Designing a minibinder against a HIT domain-containing protein

The target is a HIT domain-containing protein, a member of the histidine triad family, and the sequence shown may be just one domain of it. The binding site consists mostly of loops, with a short stretch of helix and part of a strand.

Target sequence: MEDCLFCKIVNGRLHRRKIVESENILVFLDNARDVDGHMIALVKKHRVNLIDCEQELFIELMNVIRAVSLHCVENCGFDGVNLIKAEDETVEEHVSHLHFHIIPRKKQDGVDAWPLFTGAMNDLETMHQLLDMRQRTGEKSSA

Starting sequence of the 72-residue binder: MMQEFEHDGKEYLAVIEEDEDIYVIDLYRKRGRLIPIAAIQIGKNEVDDLAETVLEFLKKELGDNVKFELKR

A model of the two together, with the target as the first chain:
Amino acid sequence: MEDCLFCKIVNGRLHRRKIVESENILVFLDNARDVDGHMIALVKKHRVNLIDCEQELFIELMNVIRAVSLHCVENCGFDGVNLIKAEDETVEEHVSHLHFHIIPRKKQDGVDAWPLFTGAMNDLETMHQLLDMRQRTGEKSSA
Amino acid sequence: MMQEFEHDGKEYLAVIEEDEDIYVIDLYRKRGRLIPIAAIQIGKNEVDDLAETVLEFLKKELGDNVKFELKR
């Protein structure tokens, strides 16, 4: 897709500092420099989200993300990695291209990657009934 | 080079990277984190005035009423 930021990076129309590249996967440093080593990992084929992405391609992406994470910890002096997928329909984002953020971490780096949530609007019973996948094959005809 | 700005009540970051013969200009939305919006790459030989080039890019992405002046 010619207007996609990440497709432009994949086809060489935008320069990025690449970390890992395979036939289907690309990992590169984000230019924002908001945290040391902030990387973006993506599938080269334009896929919008997890639902749009074939299972085998998604597994390949996860394998690469794991390899990068191990490299950060074993070879680069980091203590861990945050893996973040952010989808927020209220953001005016032009990039509908499946990607993950890989953020290597060091102890005491001052980064707070887990925000305080303001609290649930629904009780646990309600959310359990809504989300439970264990009983979707079961029929509830007598409700 | 990095420069924060505001437009229509929203916060943004412009990042200008320079390589041997190109500029790469990135636009991020600042909303709890930096969210990539758009970017362009342009040859240095195609740029007469970098500040005007950046402004034109931002106008294409955010609208003609964008107020931005690249600082040093």

All structures and effects on binding here are a model's plausible estimates, not measurements. Each round makes substitutions in the best design so far, initially the starting binder, and is compared with it.

What does R29V+R33V do to the starting design? It is predicted to weaken binding greatly. Originally, binder R29 in the third strand has no stable partner, and binder R33 in the following loop only grazes target A86. With both valines, the model cannot place the binder reliably. Two long, positive side chains disappear near an acidic target loop, which may matter, but the sparse original contacts do not explain so large a loss.

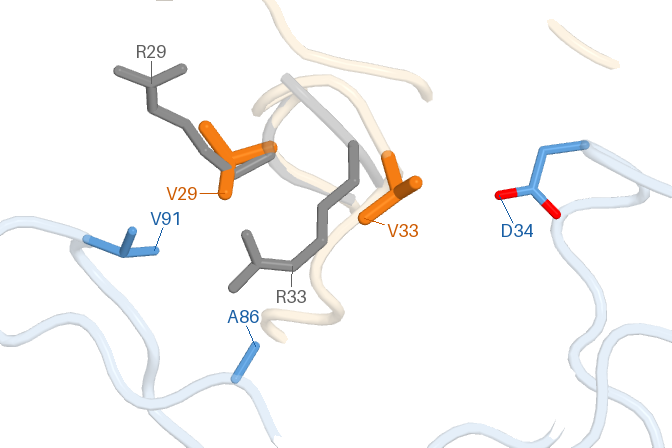
R29V+R33V is overlaid on the earlier design's pose near target D34, A86 and V91, with old side chains gray, new ones orange and target residues blue. In every panel, a dashed line is a polar contact in that particular model; the description keeps to bonds found in a majority of the models.

How does R33M+A39V fare? Predicted binding weakens. Binder M33 rests against target H101 instead of brushing A86. In the fourth strand, binder V39 keeps alanine's contact with target L14 and adds L5. However, binder D26 loses its hydrogen bond to target N31, and binder I37 leaves target H94. The new contacts apparently do not make up for the changes around them.

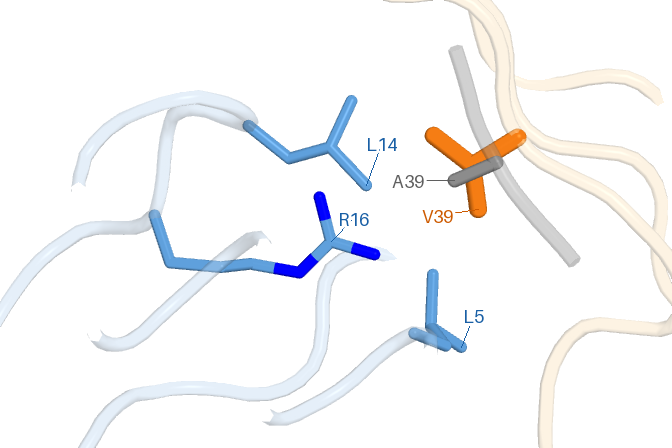
A39V is shown with target L5, L14 and R16.

What follows from E17M+D19E? This pair is predicted to strengthen binding. Binder position 17, in the second strand, gives up a salt bridge with target R17, and its methionine lies against target N31. Loop residue E19, longer than the aspartate that skimmed target H15, now settles against that histidine and takes over the bridge to R17. Keeping the charge pair while adding packing plausibly outweighs a lost contact between binder I37 and target H94. Both substitutions are carried forward.

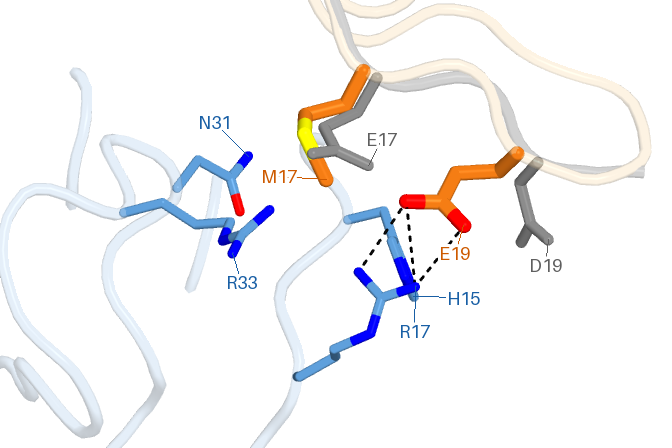
E17M+D19E is shown with target H15, R17, N31 and R33.

What is the effect of Y28W+I40V? The model predicts weaker binding. Binder Y28, in the third strand, hydrogen-bonds to target D30 and the backbone of target A32. Tryptophan still touches both residues but makes neither bond. Binder position 40 is only in faint contact with target L14 before and after, so the missing tyrosine hydroxyl is the likelier cause.

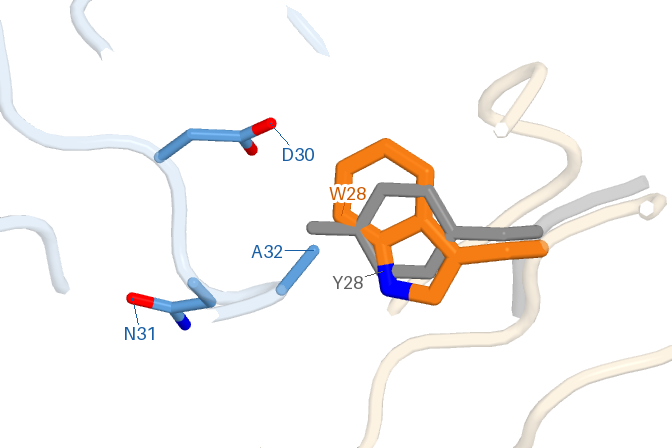
Y28W is shown with target D30, N31 and A32.

How does the design respond to V24A+I37V? Binding is predicted to weaken. Binder A24, in the third strand, loses valine's light contacts with target H15, R16 and N31. In the fourth strand, V37 rests on target E93, where isoleucine skimmed a wider patch. Some contacts form elsewhere, but binder E19 and I22 both leave target H15. Shortening these side chains may loosen the fit around them.

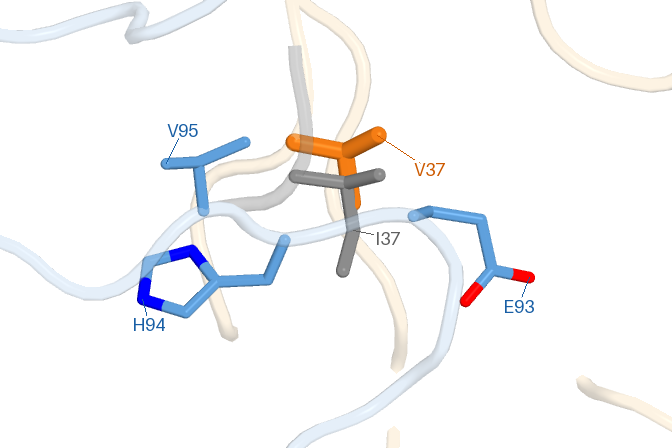
I37V is shown with target E93, H94 and V95.

What happens with M2R+I37L? Predicted binding strengthens. In the binder's first strand, M2 lay against target A32 and R33, whereas R2 hydrogen-bonds to the backbone of target A32. Binder L37 sits firmly against target E93 and H94, which isoleucine only brushed. Leucine branches farther from the backbone, which may suit this surface. Either substitution could supply the gain, and both join the best design so far.

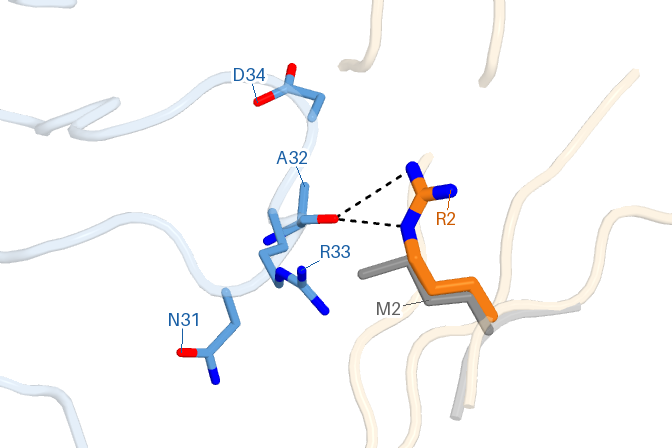
M2R is shown with target N31, A32, R33 and D34.

What does R33N+E46S change? It is expected to weaken binding. In the best design so far, binder R33 lies against target A86 and forms a salt bridge with target D88. The shorter, neutral asparagine holds neither. Binder loop position 46 has no lasting target contact as glutamate or serine, so losing the arginine is the more probable explanation.

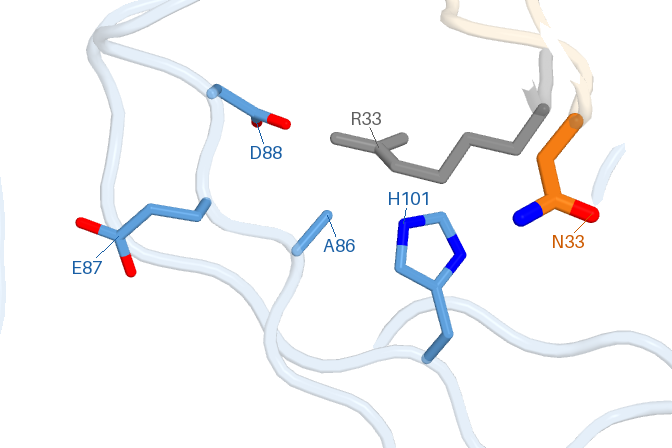
R33N is shown with target A86, E87, D88 and H101.

What comes of K10I+L62A? Weaker binding is predicted. Binder K10, in the second strand, forms salt bridges with target E92 and E93, while isoleucine finds no partner. In the binder's helix, A62 loses leucine's slight contact with target E93. Removing a positive charge beside these glutamates is a plausible cost, though the smaller helix residue might also unsettle the binder's fold.

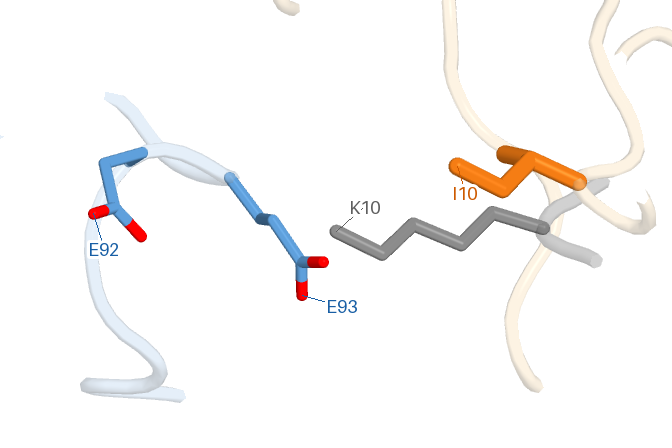
K10I is shown with target E92 and E93.

How does V15T+L37N compare? It is predicted to weaken binding sharply. Binder T15, in the second strand, draws closer to target A32 than valine did. Binder N37, however, leaves target E93 and H94 and merely grazes target L5, while binder K10 and R29 lose their salt bridges to E93. This suggests that the nonpolar leucine helps seat the acidic target loop against its charged partners.

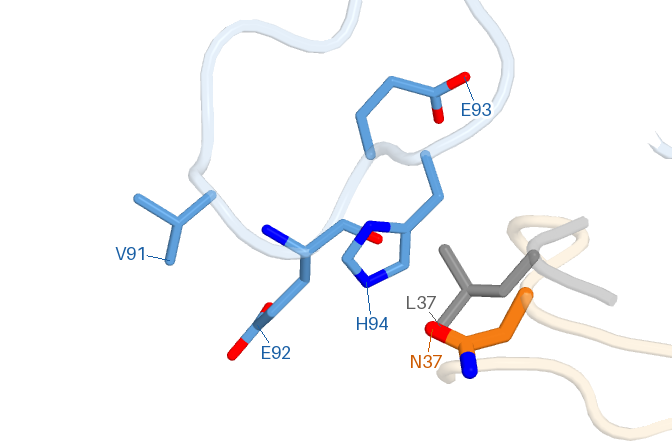
L37N is shown with target V91, E92, E93 and H94.

What is the result of R31H+A38Y? Predicted binding stays about the same. Binder loop residue R31 hydrogen-bonds to the side chain and backbone of target T90, whereas histidine leans on target V91. Binder A38 hardly reaches target L5, but Y38 contacts target E93 and hydrogen-bonds to its backbone. Gains and losses may cancel, and the pair is not kept.

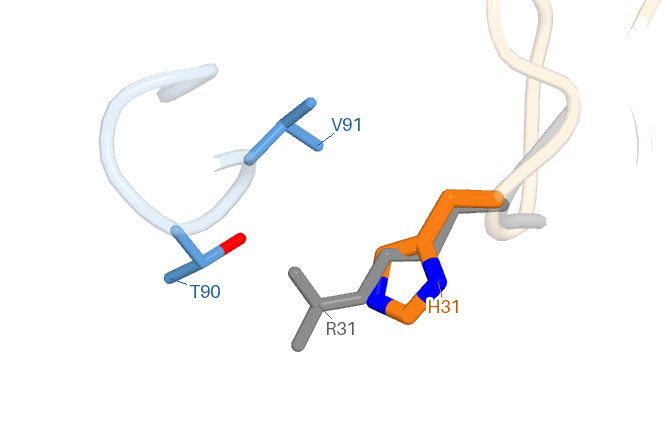
R31H is shown with target T90 and V91.

Where does Y12E+R29I leave the design? Binding is predicted to be essentially unchanged. Binder position 12, in the second strand, loses its hydrogen bond to target E93. Binder I29 touches target H94, replacing arginine's contact with target V91 and salt bridge to E93. Binder K10 also loses its bridge to E93, so these polar links appear dispensable, perhaps offset by new packing such as binder P36 against target L5. Neither substitution is retained.

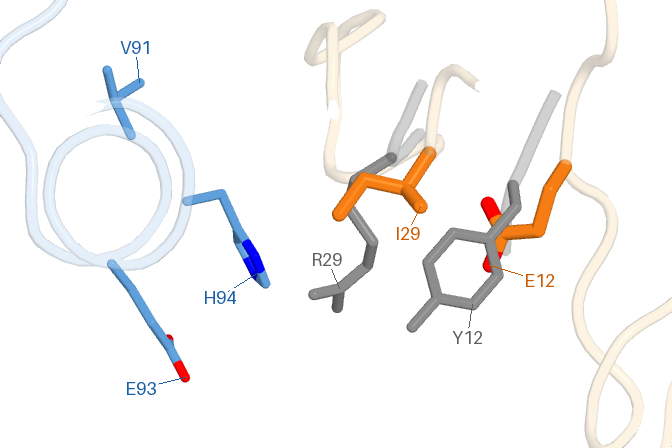
Y12E+R29I is shown with target V91, E93 and H94.

What does V24T+R33F bring? The model predicts much weaker binding. Binder F33 lies against target I84 and H101, abandoning arginine's contact with A86 and salt bridge to D88. Binder T24 no longer brushes target H15, binder E19 and I22 also leave that histidine, and binder A39 leaves target L14. Packing at position 33 seems a poor replacement for charge, although the threonine may share responsibility.

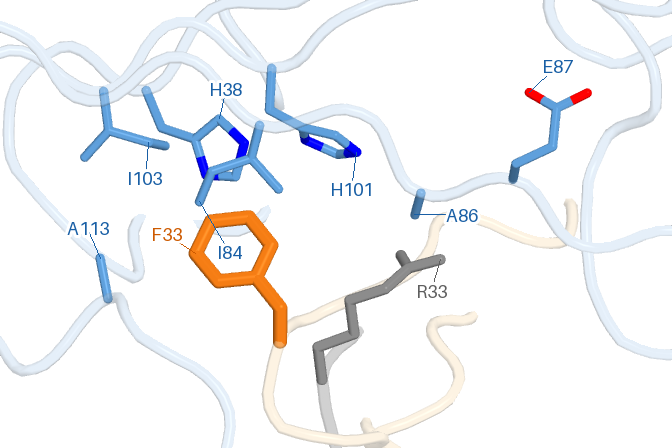
R33F is shown with target residues including I84, A86 and H101.

How does L34N+P36I turn out? It makes little difference to predicted binding. In the binder's fourth strand, N34 replaces leucine's packing against target D34 with a hydrogen bond, and also touches target A32. Binder I36 fits against target L5 and F6, which proline only skimmed. These gains may be balanced by binder K10 losing target E93 and binder R33 losing target A86. The best design so far stays unchanged.

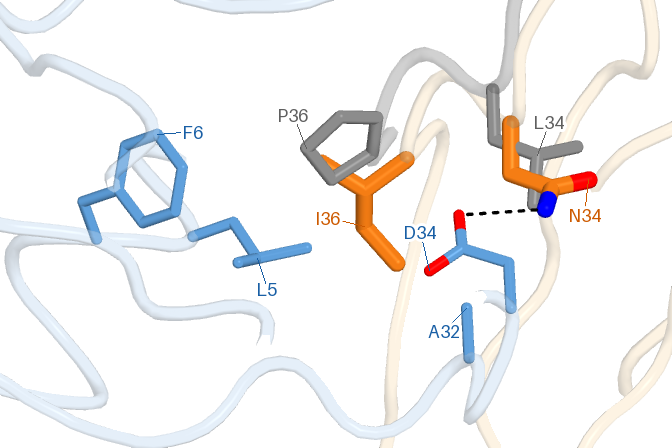
L34N+P36I is shown with target L5, F6, A32 and D34.

What happens under Y28H+L37I? The pair is predicted to weaken binding. Binder H28 still touches target A32, but loses contact with target D30 and the hydrogen bonds that tyrosine made. Binder I37 keeps target E93 but loses H94. Both changes could contribute, consistent with a preference for tyrosine's reach and leucine's shape.

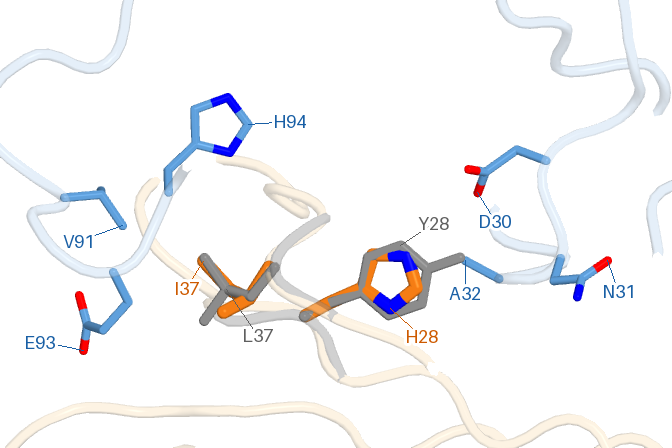
Y28H+L37I is shown with target D30, A32, E93 and H94.

What is the outcome of L37V+A38L? Predicted binding falls steeply. Binder V37 has no lasting target contact, giving up E93 and H94, and binder K10 loses its bridge to E93. Binder L38, despite its size, only skims target L5 as alanine did. Valine is probably too short here, and the extra bulk next door appears to offer no compensation.

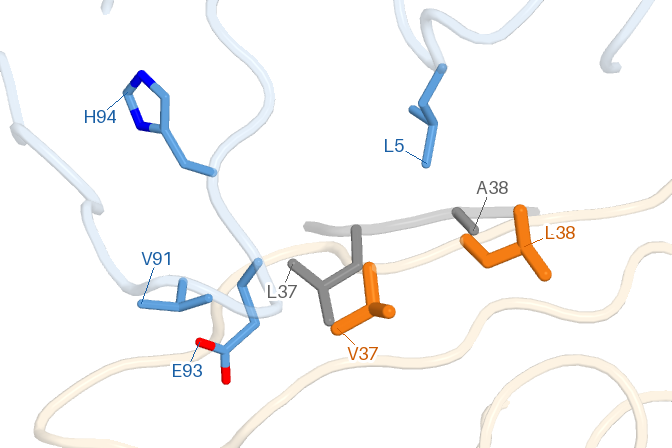
L37V+A38L is shown with target L5, V91, E93 and H94.

How does the design take R2M+L34I? Binding is predicted to weaken greatly. Binder M2 trades the hydrogen bond to the backbone of target A32 for packing against target A32 and R33. Binder I34 moves from target D34 to H38 and H101, the whole binder shifts, and its K10 and R29 lose their bridges to target E93. Since earlier designs accommodated M2, isoleucine's branching near the backbone may drive the shift.

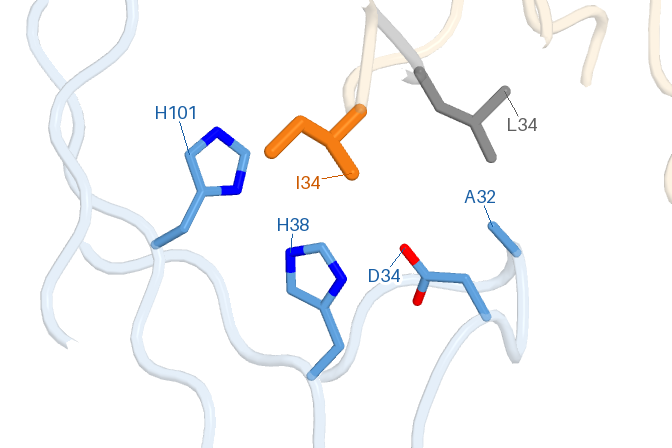
L34I is shown with target A32, D34, H38 and H101.

What does I35V+A39V do? It is predicted to weaken binding substantially. Binder I35, in the fourth strand, nestles among target D88, V91 and H94, whereas V35 contacts target F6, V95 and H99. Binder V39 again adds target L5 to L14. The binder changes position, losing salt bridges to target E93 and the hydrogen bond from its D26 to target N31. That bond also vanished in the earlier A39V round, hinting that extra bulk at 39 disturbs the fit.

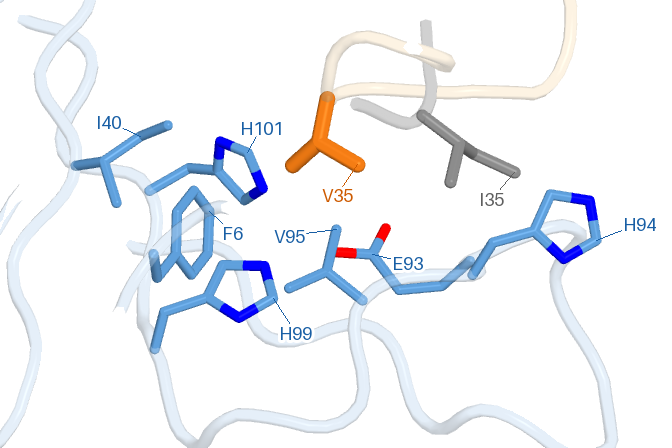
I35V is shown with target residues including F6, H94, V95 and H99.

The best design overall carries M2R+E17M+D19E+I37L. It is predicted to bind far more strongly than the starting design, with a confidently modelled interface.

Final sequence: MRQEFEHDGKEYLAVIMEEEDIYVIDLYRKRGRLIPLAAIQIGKNEVDDLAETVLEFLKKELGDNVKFELKR

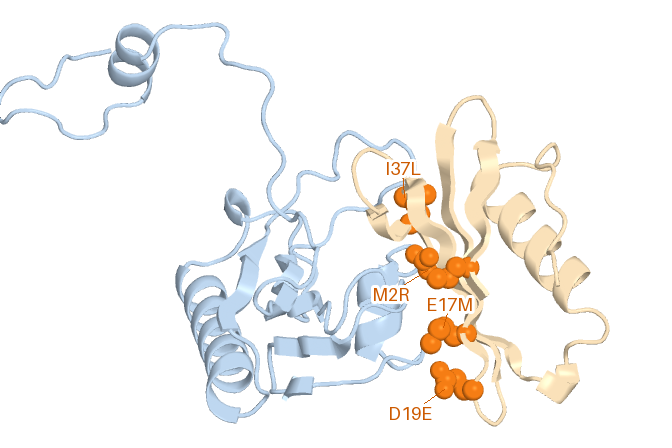
The final complex shows the target in pale blue and the binder in pale orange, with side chains that differ from the start as orange spheres.

Because substitutions came in pairs, preferences at single positions remain inferences. Along the target's acidic loop, the predictions favor nonpolar binder residues flanked by positive ones: I35 against target V91 and H94, L37 against target E93 and H94, R33 paired with target D88, and K10 near target E92. On the other side, they favor binder Y28 hydrogen-bonding to target D30 and A32, R2 reaching the backbone of target A32, and M17 against target N31. Acidic binder residues E19 and D26 complement target R17 and R16, while a small A39 fits beside target L14.

Binder positions 12, 29, 31, 36 and 38 appear more tolerant, and position 34 accepts asparagine, at least in the combinations tried. The predictions argue against neutral replacements for binder R33 or K10, other rings at 28, shorter or beta-branched side chains at 37, smaller ones at 24, isoleucine at 34, and valine at 35 or 39. Above all, they disfavor new packing that comes at the cost of the binder's established position and polar contacts.